# An antibody Fv against a Streptomyces NPCBM/NEW2 domain-containing protein

The surface this antibody covers on the Streptomyces NPCBM/NEW2 domain-containing protein consists mostly of loops, rich in alanine and glycine, and a neighboring strand. All structures and binding effects here are computed estimates, and none has been tested experimentally.

Target sequence: MEPLKSTQGVDTSAAEINGRGFARSVTLTANAAGPVNSAEYNLGRHWRTFTATIGLRDDSPTGGVLTFEVTVDGTRKYRGKIPLGESRDIELDVNDALRLELTVTYSGQDAGNYYYGSWGDAQLE

Starting antibody: VH: EVQLVESGGGLVQPGGSLRLSCAASGFTISDYAISWVRQAPGKGLEWVASINDYNGYIDYADSVKGRFTISADTSKNTAYLQMNSLRAEDTAVYYCARLDSRTWAFDLWGQGTLVTVSS VL: DIQMTQSPSSLSASVGDRVTITCRASQDIKKFLAWYQQKPGKAPKLLIYSASSLESGVPSRFSGSGSGTDFTLTISSLQPEDFATYYCQQNYGFPRTFGQGTKVEIK

This is the structural model for those sequences.
């Protein structure tokens, strides 16, 4: 298993997601007035499986709902809306893939709050 | 090559209207927050309005609320600023700029378009 | 509204000098602070984002520091091409607000 590493501008520190602690997580910030936020990884065709536990980091404002997406070589492999206080385990086929993209969006209108979408324990196998 | 290009500036009388365009190339505007920022001759920078086309978020500076309307047309990859009830104090160079998720800052600006409001 | 106050409004310095410009926010903006350089007749150019991160292609003599309410832009050795007006700007809240600018003139 190989954890996704920090890239420029991407938070990979510890996260709590729905009461579960993860030592390393990819975390992307979302805000109503901010841009779509994503992180892109070069897989180099070296991996077969991507796994993570996803959800809002527990320090996000109450009432938050984020859309999580995972794209592999330009094809969306996962899309789901997850409210604060929930988590979801995902396992995705990345066999022979070059590029992995993680994306969060916030579709609400509350520009006064910042929400944190996390891929807990994001790993390649 | 990524760029923003403003157009539509010109001379207009007080009380008049103009529509500015901000055409994007090299990226999709609906993935970004697009803002208009103006600069009166010899003065500093003033944020005017912002739009996120992907979620419908829009906001305005108090000085232009009710008179200016920001919009976007994703099919043309272009943002707009409709300026109504123009006043002399609206005279400025108008820039469009994008807010980038990596920097959380205005990393790309257009060249600007001059709006002059005078009798 | 979050007010951004720059100091000084203008300064004159010689090539090779260390130049420091300060920016104060009227409330905590975390690290949502950018610095821009603007030359006459040109659009602003991003220098520093997230208070202290250097934008690609910007010379290493530029640096930023601070968080919360107090921020500093430093030019370690002023060059002739650094003659410009510098603006700080917060992207934490709305309205987005700029400092009033600091004009740097070379003696």
């Amino acid at each position: 298993m190989e954890p996704l590493k920090s890239t420029q501008g991407v938070d990979t520190s510890a996260a709590e997601i729905n009461g579960r602690g993860f030592a390393r997580s990819v975390t992307l910030t979302a805000n109503a007035a901010g841009p779509v936020n994503s992180a892109e990884y070069n897989l180099g065709r070296h991996w077969r499986t991507f796994t993570a536990t996803i959800g809002l980091r527990d320090d996000s404002p109450t009432g938050g709902v984020l859309t999580f997406e995972v794209t592999v070589d330009g094809t969306r492999k996962y899309r789901g809306k997850i409210p604060l206080g929930e988590s979801r385990d995902i396992e995705l086929d990345v066999n022979d893939a070059l590029r992995l993209e993680l994306t969060v969006t916030y579709s609400g209108q509350d520009a006064g709050n910042y929400y944190y979408g996390s891929w807990g324990d994001a790993q390649l196998e | 090559e990524v760029q923003l290009v403003e157009s539509g500036g010109g001379l207009v009388q007080p009380g008049g209207s103009l529509r500015l365009s901000c055409a994007a190339s090299g990226f999709t505007i609906s993935d970004y927050a697009i803002s208009w920022v103006r600069q009166a001759p010899g003065k500093g920078l003033e944020w005017v309005a912002s739009i996120n086309d992907y979620n419908g978020y829009i906001d305005y500076a108090d000085s232009v609320k009710g008179r200016f309307t920001i919009s976007a047309d994703t099919s043309k990859n272009t943002a707009y600023l409709q300026m109504n009830s123009l006043r002399a104090e609206d005279t400025a160079v108008y820039y469009c700029a994008r807010l980038d998720s990596r920097t959380w800052a205005f990393d790309l600006w257009g060249q600007g378009t001059l709006v002059t409001v005078s009798s | 509204d979050i007010q951004m106050t720059q100091s000084p409004s203008s300064l004159s310095a010689s090539v090779g000098d260390r130049v420091t410009i300060t920016c104060r926010a009227s409330q905590d903006i975390k690290k949502f602070l950018a610095w821009y350089q603007q030359k006459p007749g040109k659009a602003p150019k991003l220098l520093i984002y997230s208070a202290s991160s250097l934008e690609s292609g910007v010379p290493s003599r530029f640096s930023g520091s601070g968080s919360g309410t107090d921020f500093t832009l430093t030019i370690s050795s002023l060059q002739p091409e650094d003659f410009a007006t510098y603006y700080c700007q917060q992207n934490y809240g709305f309205p987005r607000t700029f400092g009033q600018g600091t004009k740097v003139e070379i003696k």

Antibody residues carry a VH or VL prefix and are numbered sequentially along each chain; unprefixed residues belong to the target. Initially, CDR-H2 lies against A32 to V36, CDR-H3 reaches P35 and N37, and both chains meet Y114. Each mutant is made from and compared with the reference, the best design so far.

## VH W104→Q, VL L54→Y and VL Y92→Q

What happens when two aromatics become glutamines and CDR-L2 gains a tyrosine? The modelled interface deteriorates sharply, leaving no dependable pose. VH W104 rested against G34, P35 and Y114, and VL Y92 against Y114, while VL L54 had no steady contact. Losing both rings may leave Y114 poorly supported.

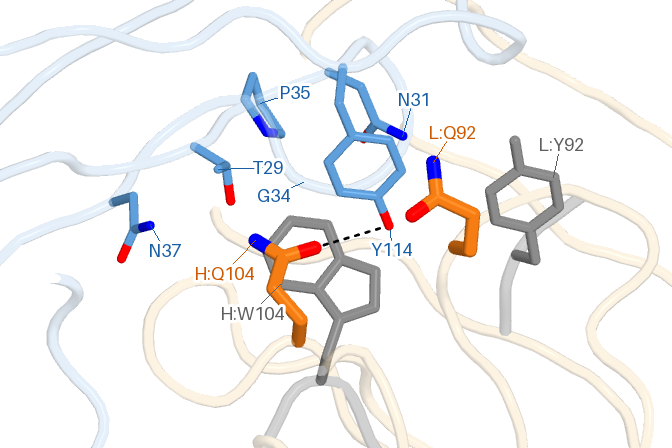
VH W104→Q and VL Y92→Q near G34, P35 and Y114, with old side chains gray, new ones orange and target residues blue. Throughout, dashed lines are the polar contacts of just the one model drawn; a bond that most other predictions lack is treated as absent in the text.

## VH S101→Y

How does a tyrosine fare at this CDR-H3 position? The mutant is predicted to bind far more weakly. The serine sat against N37, and the replacement yields no reliable placement. A ring may be too bulky in these surroundings.

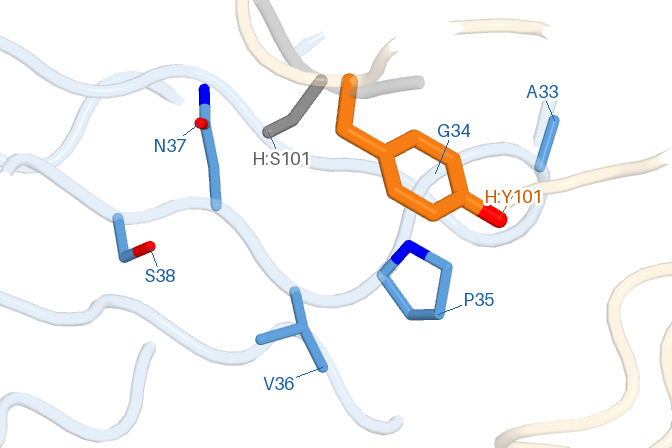
VH S101→Y beside P35, V36 and N37.

## VH S101→Y, VH W104→Q and VL N91→H

What if that tyrosine comes with changes around Y114? The modelled interaction gets much weaker, and its geometry is uncertain. The mutations affect contacts with N37, G34 and P35, plus CDR-L3 residue VL N91, whose backbone hydrogen-bonded to Y114. The tyrosine alone could account for the decline.

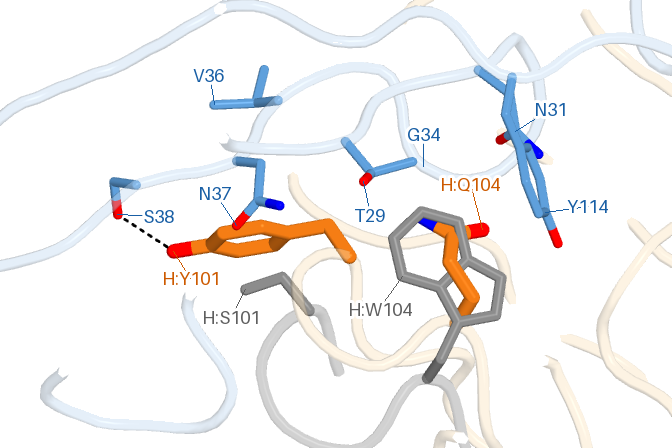
VH W104→Q and VH S101→Y near G34, N37 and Y114.

## VH G56→S and VH L99→F

What do larger residues do in CDR-H2 and CDR-H3? They are predicted to destabilize the complex greatly, and no clear pose emerges. VH G56 grazed Q109, and VH L99 lay against P35. Reduced backbone freedom or crowding at the proline could be responsible.

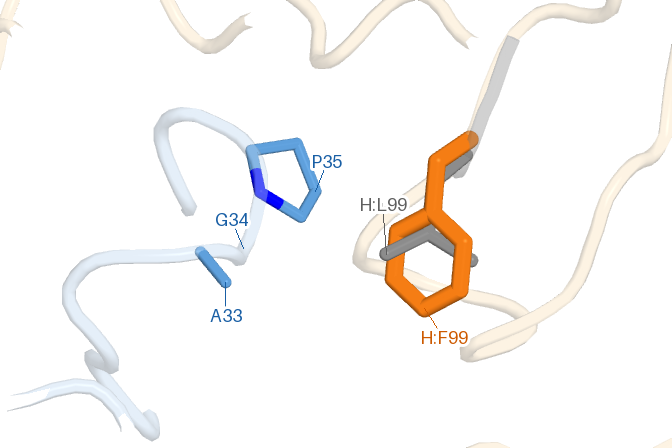
VH L99→F near P35, overlaid on the reference pose.

## VH G56→L and VH R102→Y

How do two peripheral positions respond to leucine and tyrosine? The modelled interface deteriorates severely, with no trustworthy arrangement. The old residues only brushed Q109 and Q8, respectively, so contacts explain little. Both mutants replacing VH G56 fare poorly, though neither isolates it.

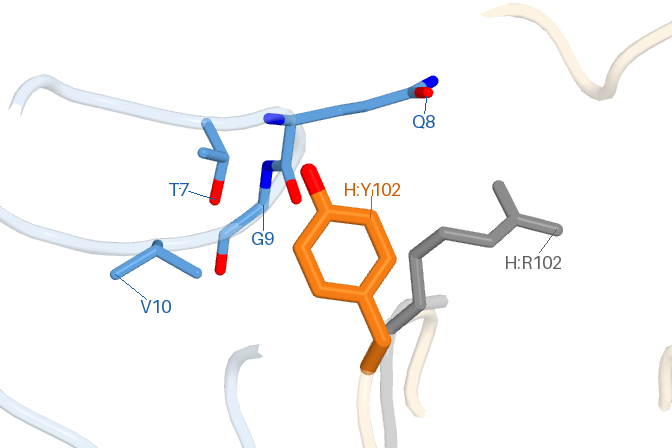
VH R102→Y near Q8 and G9, overlaid on the reference pose.

## VH S101→L, VH R102→K and VL Y92→F

What comes of pairing leucine with two conservative swaps? Predicted binding is much weaker, and the pose is unresolved. Lysine keeps the charge near Q8, and phenylalanine keeps a ring for Y114. Leucine's bulk beside N37 is a plausible but unproven cause.

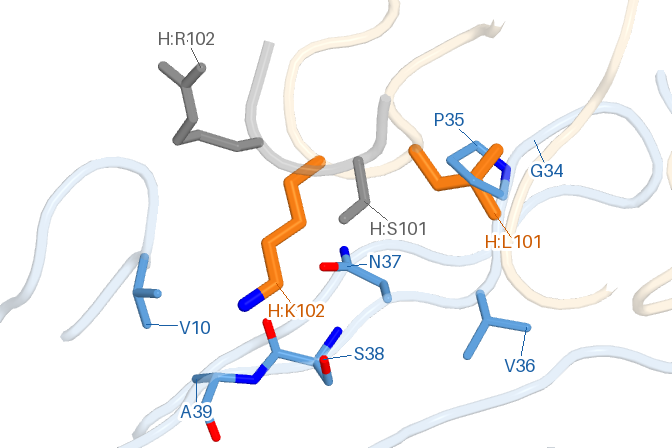
VH S101→L and VH R102→K near V10 and N37, overlaid on the reference pose.

## VH Y54→F and VL N91→L

What follows from removing two polar groups? The modelled interaction gets weaker, without a convincing pose. VH Y54 hydrogen-bonded to the G34 backbone and covered P35 and V36; phenylalanine lacks its hydroxyl. VL N91 bonded to Y114 through its backbone, so leucine's effect may be indirect.

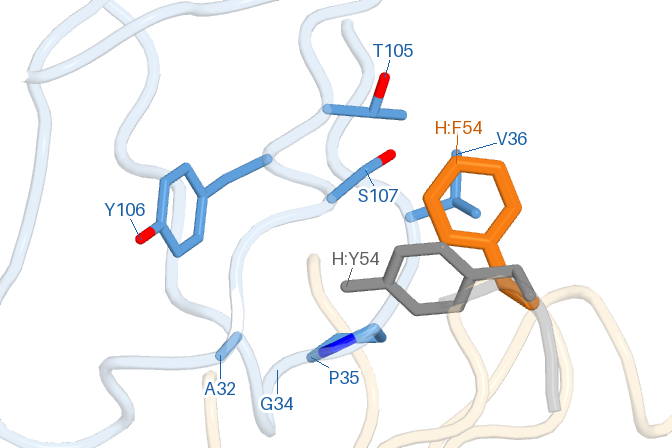
VH Y54→F beside G34, P35 and V36.

## VH Y57→W, VH S101→Y and VL Y92→Q

How do two larger heavy-chain residues combine with a CDR-L3 glutamine? The modelled interface improves greatly, and this mutant becomes the reference. VH W57 keeps A32, A33 and A111 but leaves Q109, and VH Y101 lies against N37. VL Q92 gives up the tyrosine's hold on Y114, only skimming it and G112.

The antibody also shifts. VH W104 gains A30 and A33, while hydrogen bonds disappear from VH D31 to V36 and from VH N52 to A32 and G34. The new position may accommodate the tyrosine that fared badly alone, but no single mutation can be credited.

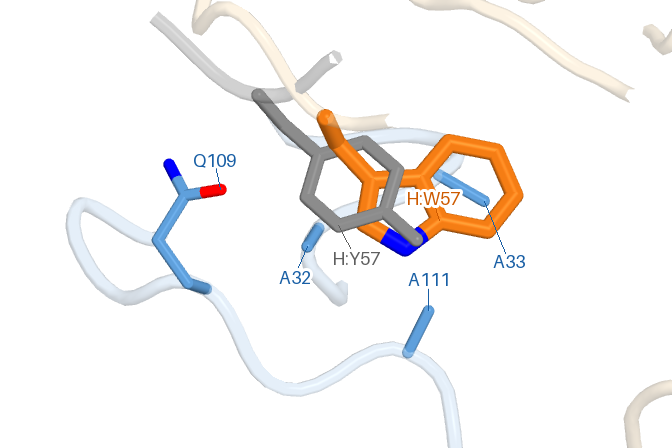
VH Y57→W against A32, A33 and A111.

## VH D100→F

What does exchanging a CDR-H3 charge for a ring do? The mutant is predicted to bind more tightly and is carried forward. Neither residue steadily touches the target, although VL E55 gains a hydrogen bond to Q8. The benefit is presumably indirect, perhaps through loop shape.

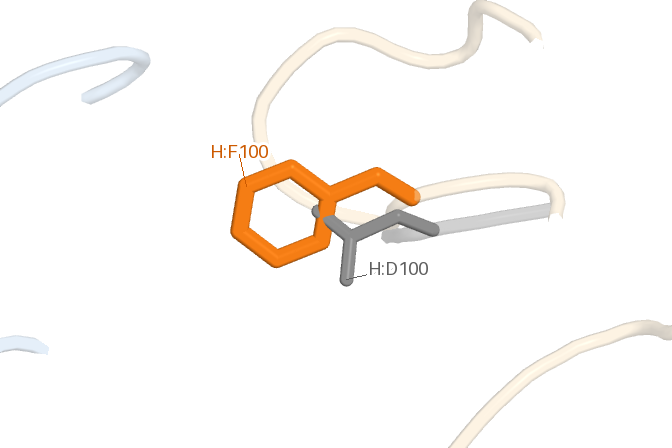
VH D100→F, with no target residue close enough to draw.

## VH N55→K, VH Y101→K and VL Y49→F

How do two lysines and a framework phenylalanine behave? The modelled interaction gets far weaker. VH K55 trades A32 and P35 for backbone bonds to N31, G34 and Y106. VH K101 keeps N37, adds P35 and S38, and forms a salt bridge with E40. However, VL F49 loses the tyrosine's bond to G9, and VH N52 and VH W104 lose their hold on A33. The new polar contacts apparently cannot compensate.

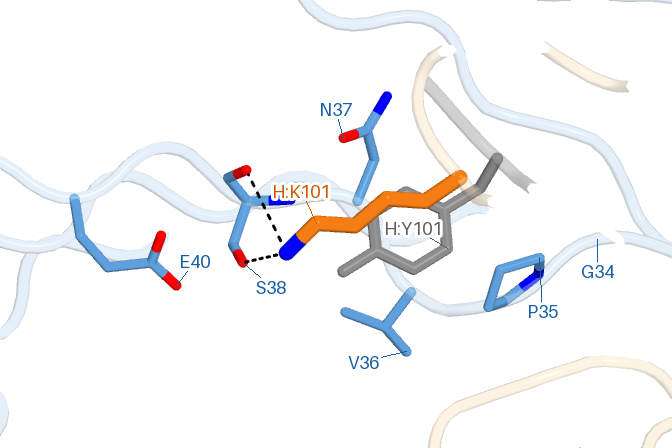
VH Y101→K near N37, S38 and E40.

## VH R102→W

What changes when tryptophan replaces this CDR-H3 arginine? It is predicted to destabilize the complex. The arginine by now lies along G9 and V10 and hydrogen-bonds to the S38 backbone. Tryptophan instead covers Q8 and G9 and bonds to N37, while VH Y101 loses its packing there. A long, flexible hydrogen-bond donor seems to fit better than a rigid ring.

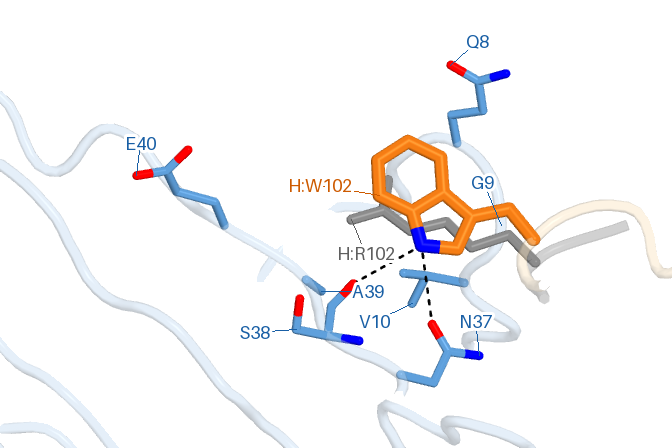
VH R102→W near G9, V10, N37 and S38.

## VH D53→A, VH N55→T and VH L99→G

What is the effect of trimming three side chains? The modelled interface deteriorates markedly. VH T55 preserves the A32 and P35 contacts, VH A53 remains out of contact, and VH G99 loses a faint touch on A33. VH W104 gains a bond to T29, but VH Y54 leaves P35 and V36, suggesting that the trimmed residues helped position it.

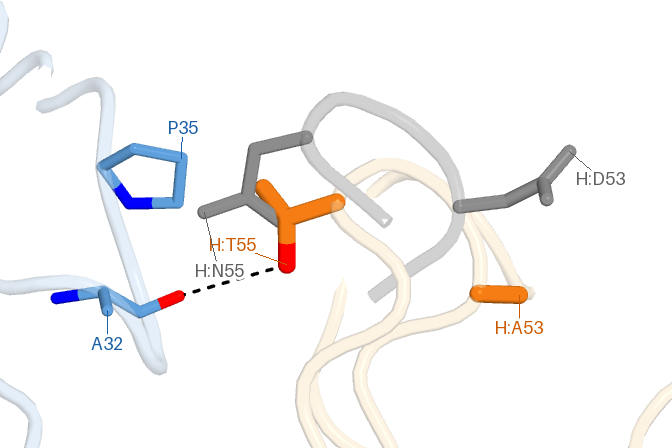
VH N55→T and VH D53→A, with A32 and P35.

## VH W104→Q and VL N91→H

How does this pair fare in the present reference? It is predicted to stabilize the complex and is kept. VH Q104 exchanges tryptophan's broad coverage of the T29 to G34 region for a hydrogen bond to N31, while still touching Y114. VL H91 retains the backbone bond to Y114.

VL E55 releases Q8, but CDR-L1 engages: VL K30 forms a salt bridge with D59 and bonds to Y116, and VL K31 pairs with D11. The smaller glutamine may let the light chain approach. This pair was part of a much poorer mutant earlier, so context evidently matters.

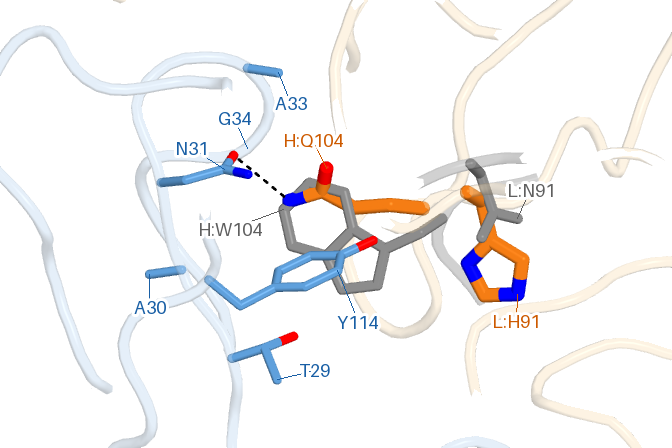
VH W104→Q and VL N91→H near N31 and Y114.

## VH N52→L and VL R96→E

What results from a nonpolar swap in CDR-H2 and a charge reversal in CDR-L3? Modelled binding becomes far weaker, with no credible pose. Leucine cannot reproduce the asparagine's hydrogen bond to the A33 backbone. VL R96 only grazed Y114, but reversing its charge could also contribute.

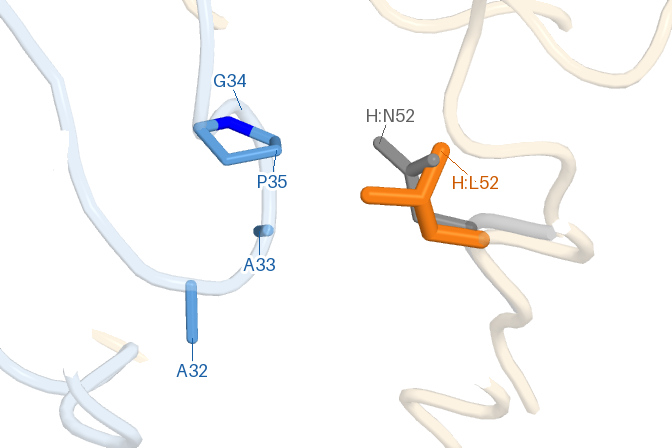
VH N52→L near A33, overlaid on the reference pose.

## VH W57→V and VL F32→R

How do valine and arginine compare with two aromatics? They are predicted to destabilize the complex severely, leaving its arrangement unclear. VH W57 covered A32, A33 and A111, while CDR-L1's VL F32 met Y114 and Y116. Valine probably lacks the reach, and arginine may suit the tyrosines less well.

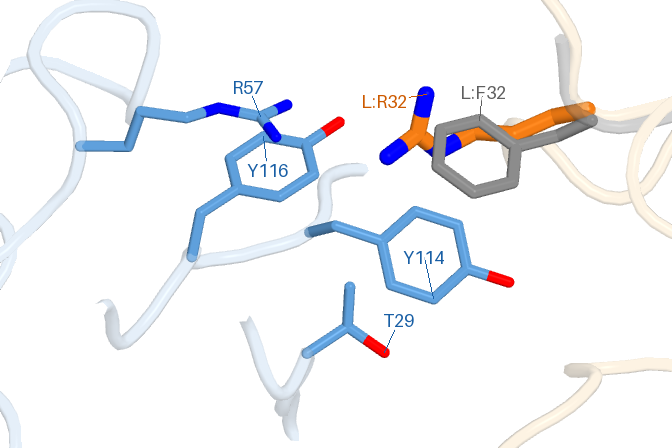
VL F32→R near Y114 and Y116, overlaid on the reference pose.

## VH R102→Y and VH Q104→W

What happens with two more rings in CDR-H3? The mutant is predicted to bind more weakly. VH Y102 touches Q8 and G9 but loses V10 and the S38 bond. VH W104 regains broad packing, yet both CDR-L1 salt bridges and the Y116 bond vanish, consistent with tryptophan holding the light chain away.

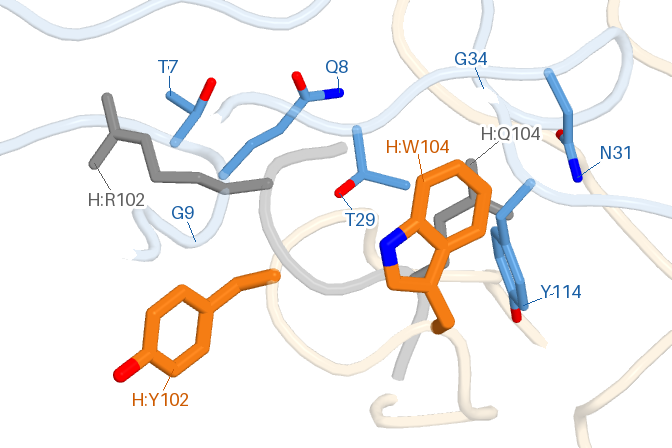
VH R102→Y and VH Q104→W near G9, N31 and Y114.

## VH N55→L

What does a similarly sized, nonpolar residue do here? The modelled interaction gets much weaker, and no pose is dependable. The asparagine bonded to the A32 backbone and rested on P35. Losing its amide probably matters, though polarity alone may not suffice: the lysine and threonine mutants, with their other mutations, also declined.

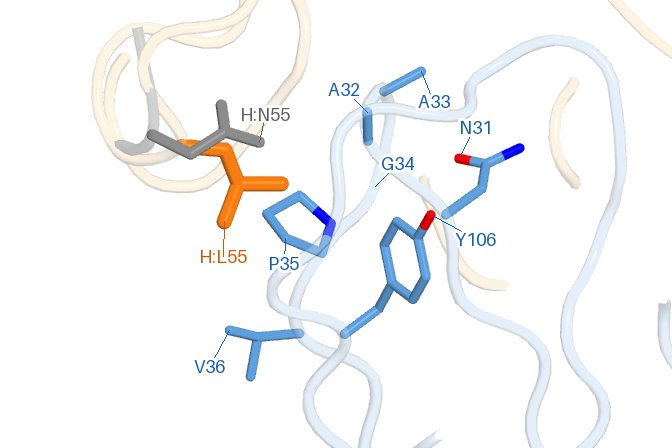
VH N55→L near A32 and P35, overlaid on the reference pose.

## The resulting design

The best design carries VH Y57→W, VH D100→F, VH S101→Y, VH W104→Q, VL N91→H and VL Y92→Q. It is predicted to bind far more tightly than the starting antibody, with a confidently modelled interface.

Final antibody: VH: EVQLVESGGGLVQPGGSLRLSCAASGFTISDYAISWVRQAPGKGLEWVASINDYNGWIDYADSVKGRFTISADTSKNTAYLQMNSLRAEDTAVYYCARLFYRTQAFDLWGQGTLVTVSS VL: DIQMTQSPSSLSASVGDRVTITCRASQDIKKFLAWYQQKPGKAPKLLIYSASSLESGVPSRFSGSGSGTDFTLTISSLQPEDFATYYCQQHQGFPRTFGQGTKVEIK

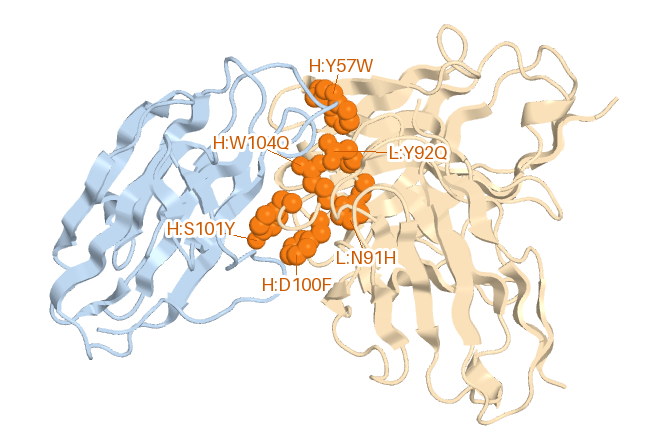
The final complex, with the target pale blue, the antibody pale orange and mutated side chains as orange spheres.

## What does this target want from a binder?

The predictions favor small amides at VH N52 and VH N55 to bond to the A33 and A32 backbone. Around them, they favor aromatic cover: VH Y54 on P35 and V36, VH W57 and VL F94 on A33 and A111, VH Y101 on N37, and VL F32 on Y114 and Y116.

Polar residues complete the modelled interface. VH R102 reaches the S38 backbone, VH Q104 meets N31, VL Y49 bonds to Q8 and G9, and VL K30 and VL K31 pair with D59 and D11.

The predictions argue against leucine at the CDR-H2 asparagines, rings in place of VH R102, and stripping the aromatic cover. They also caution against judging mutations by added contacts or in isolation, since a residue that hurts in one setting can belong to the best design in another.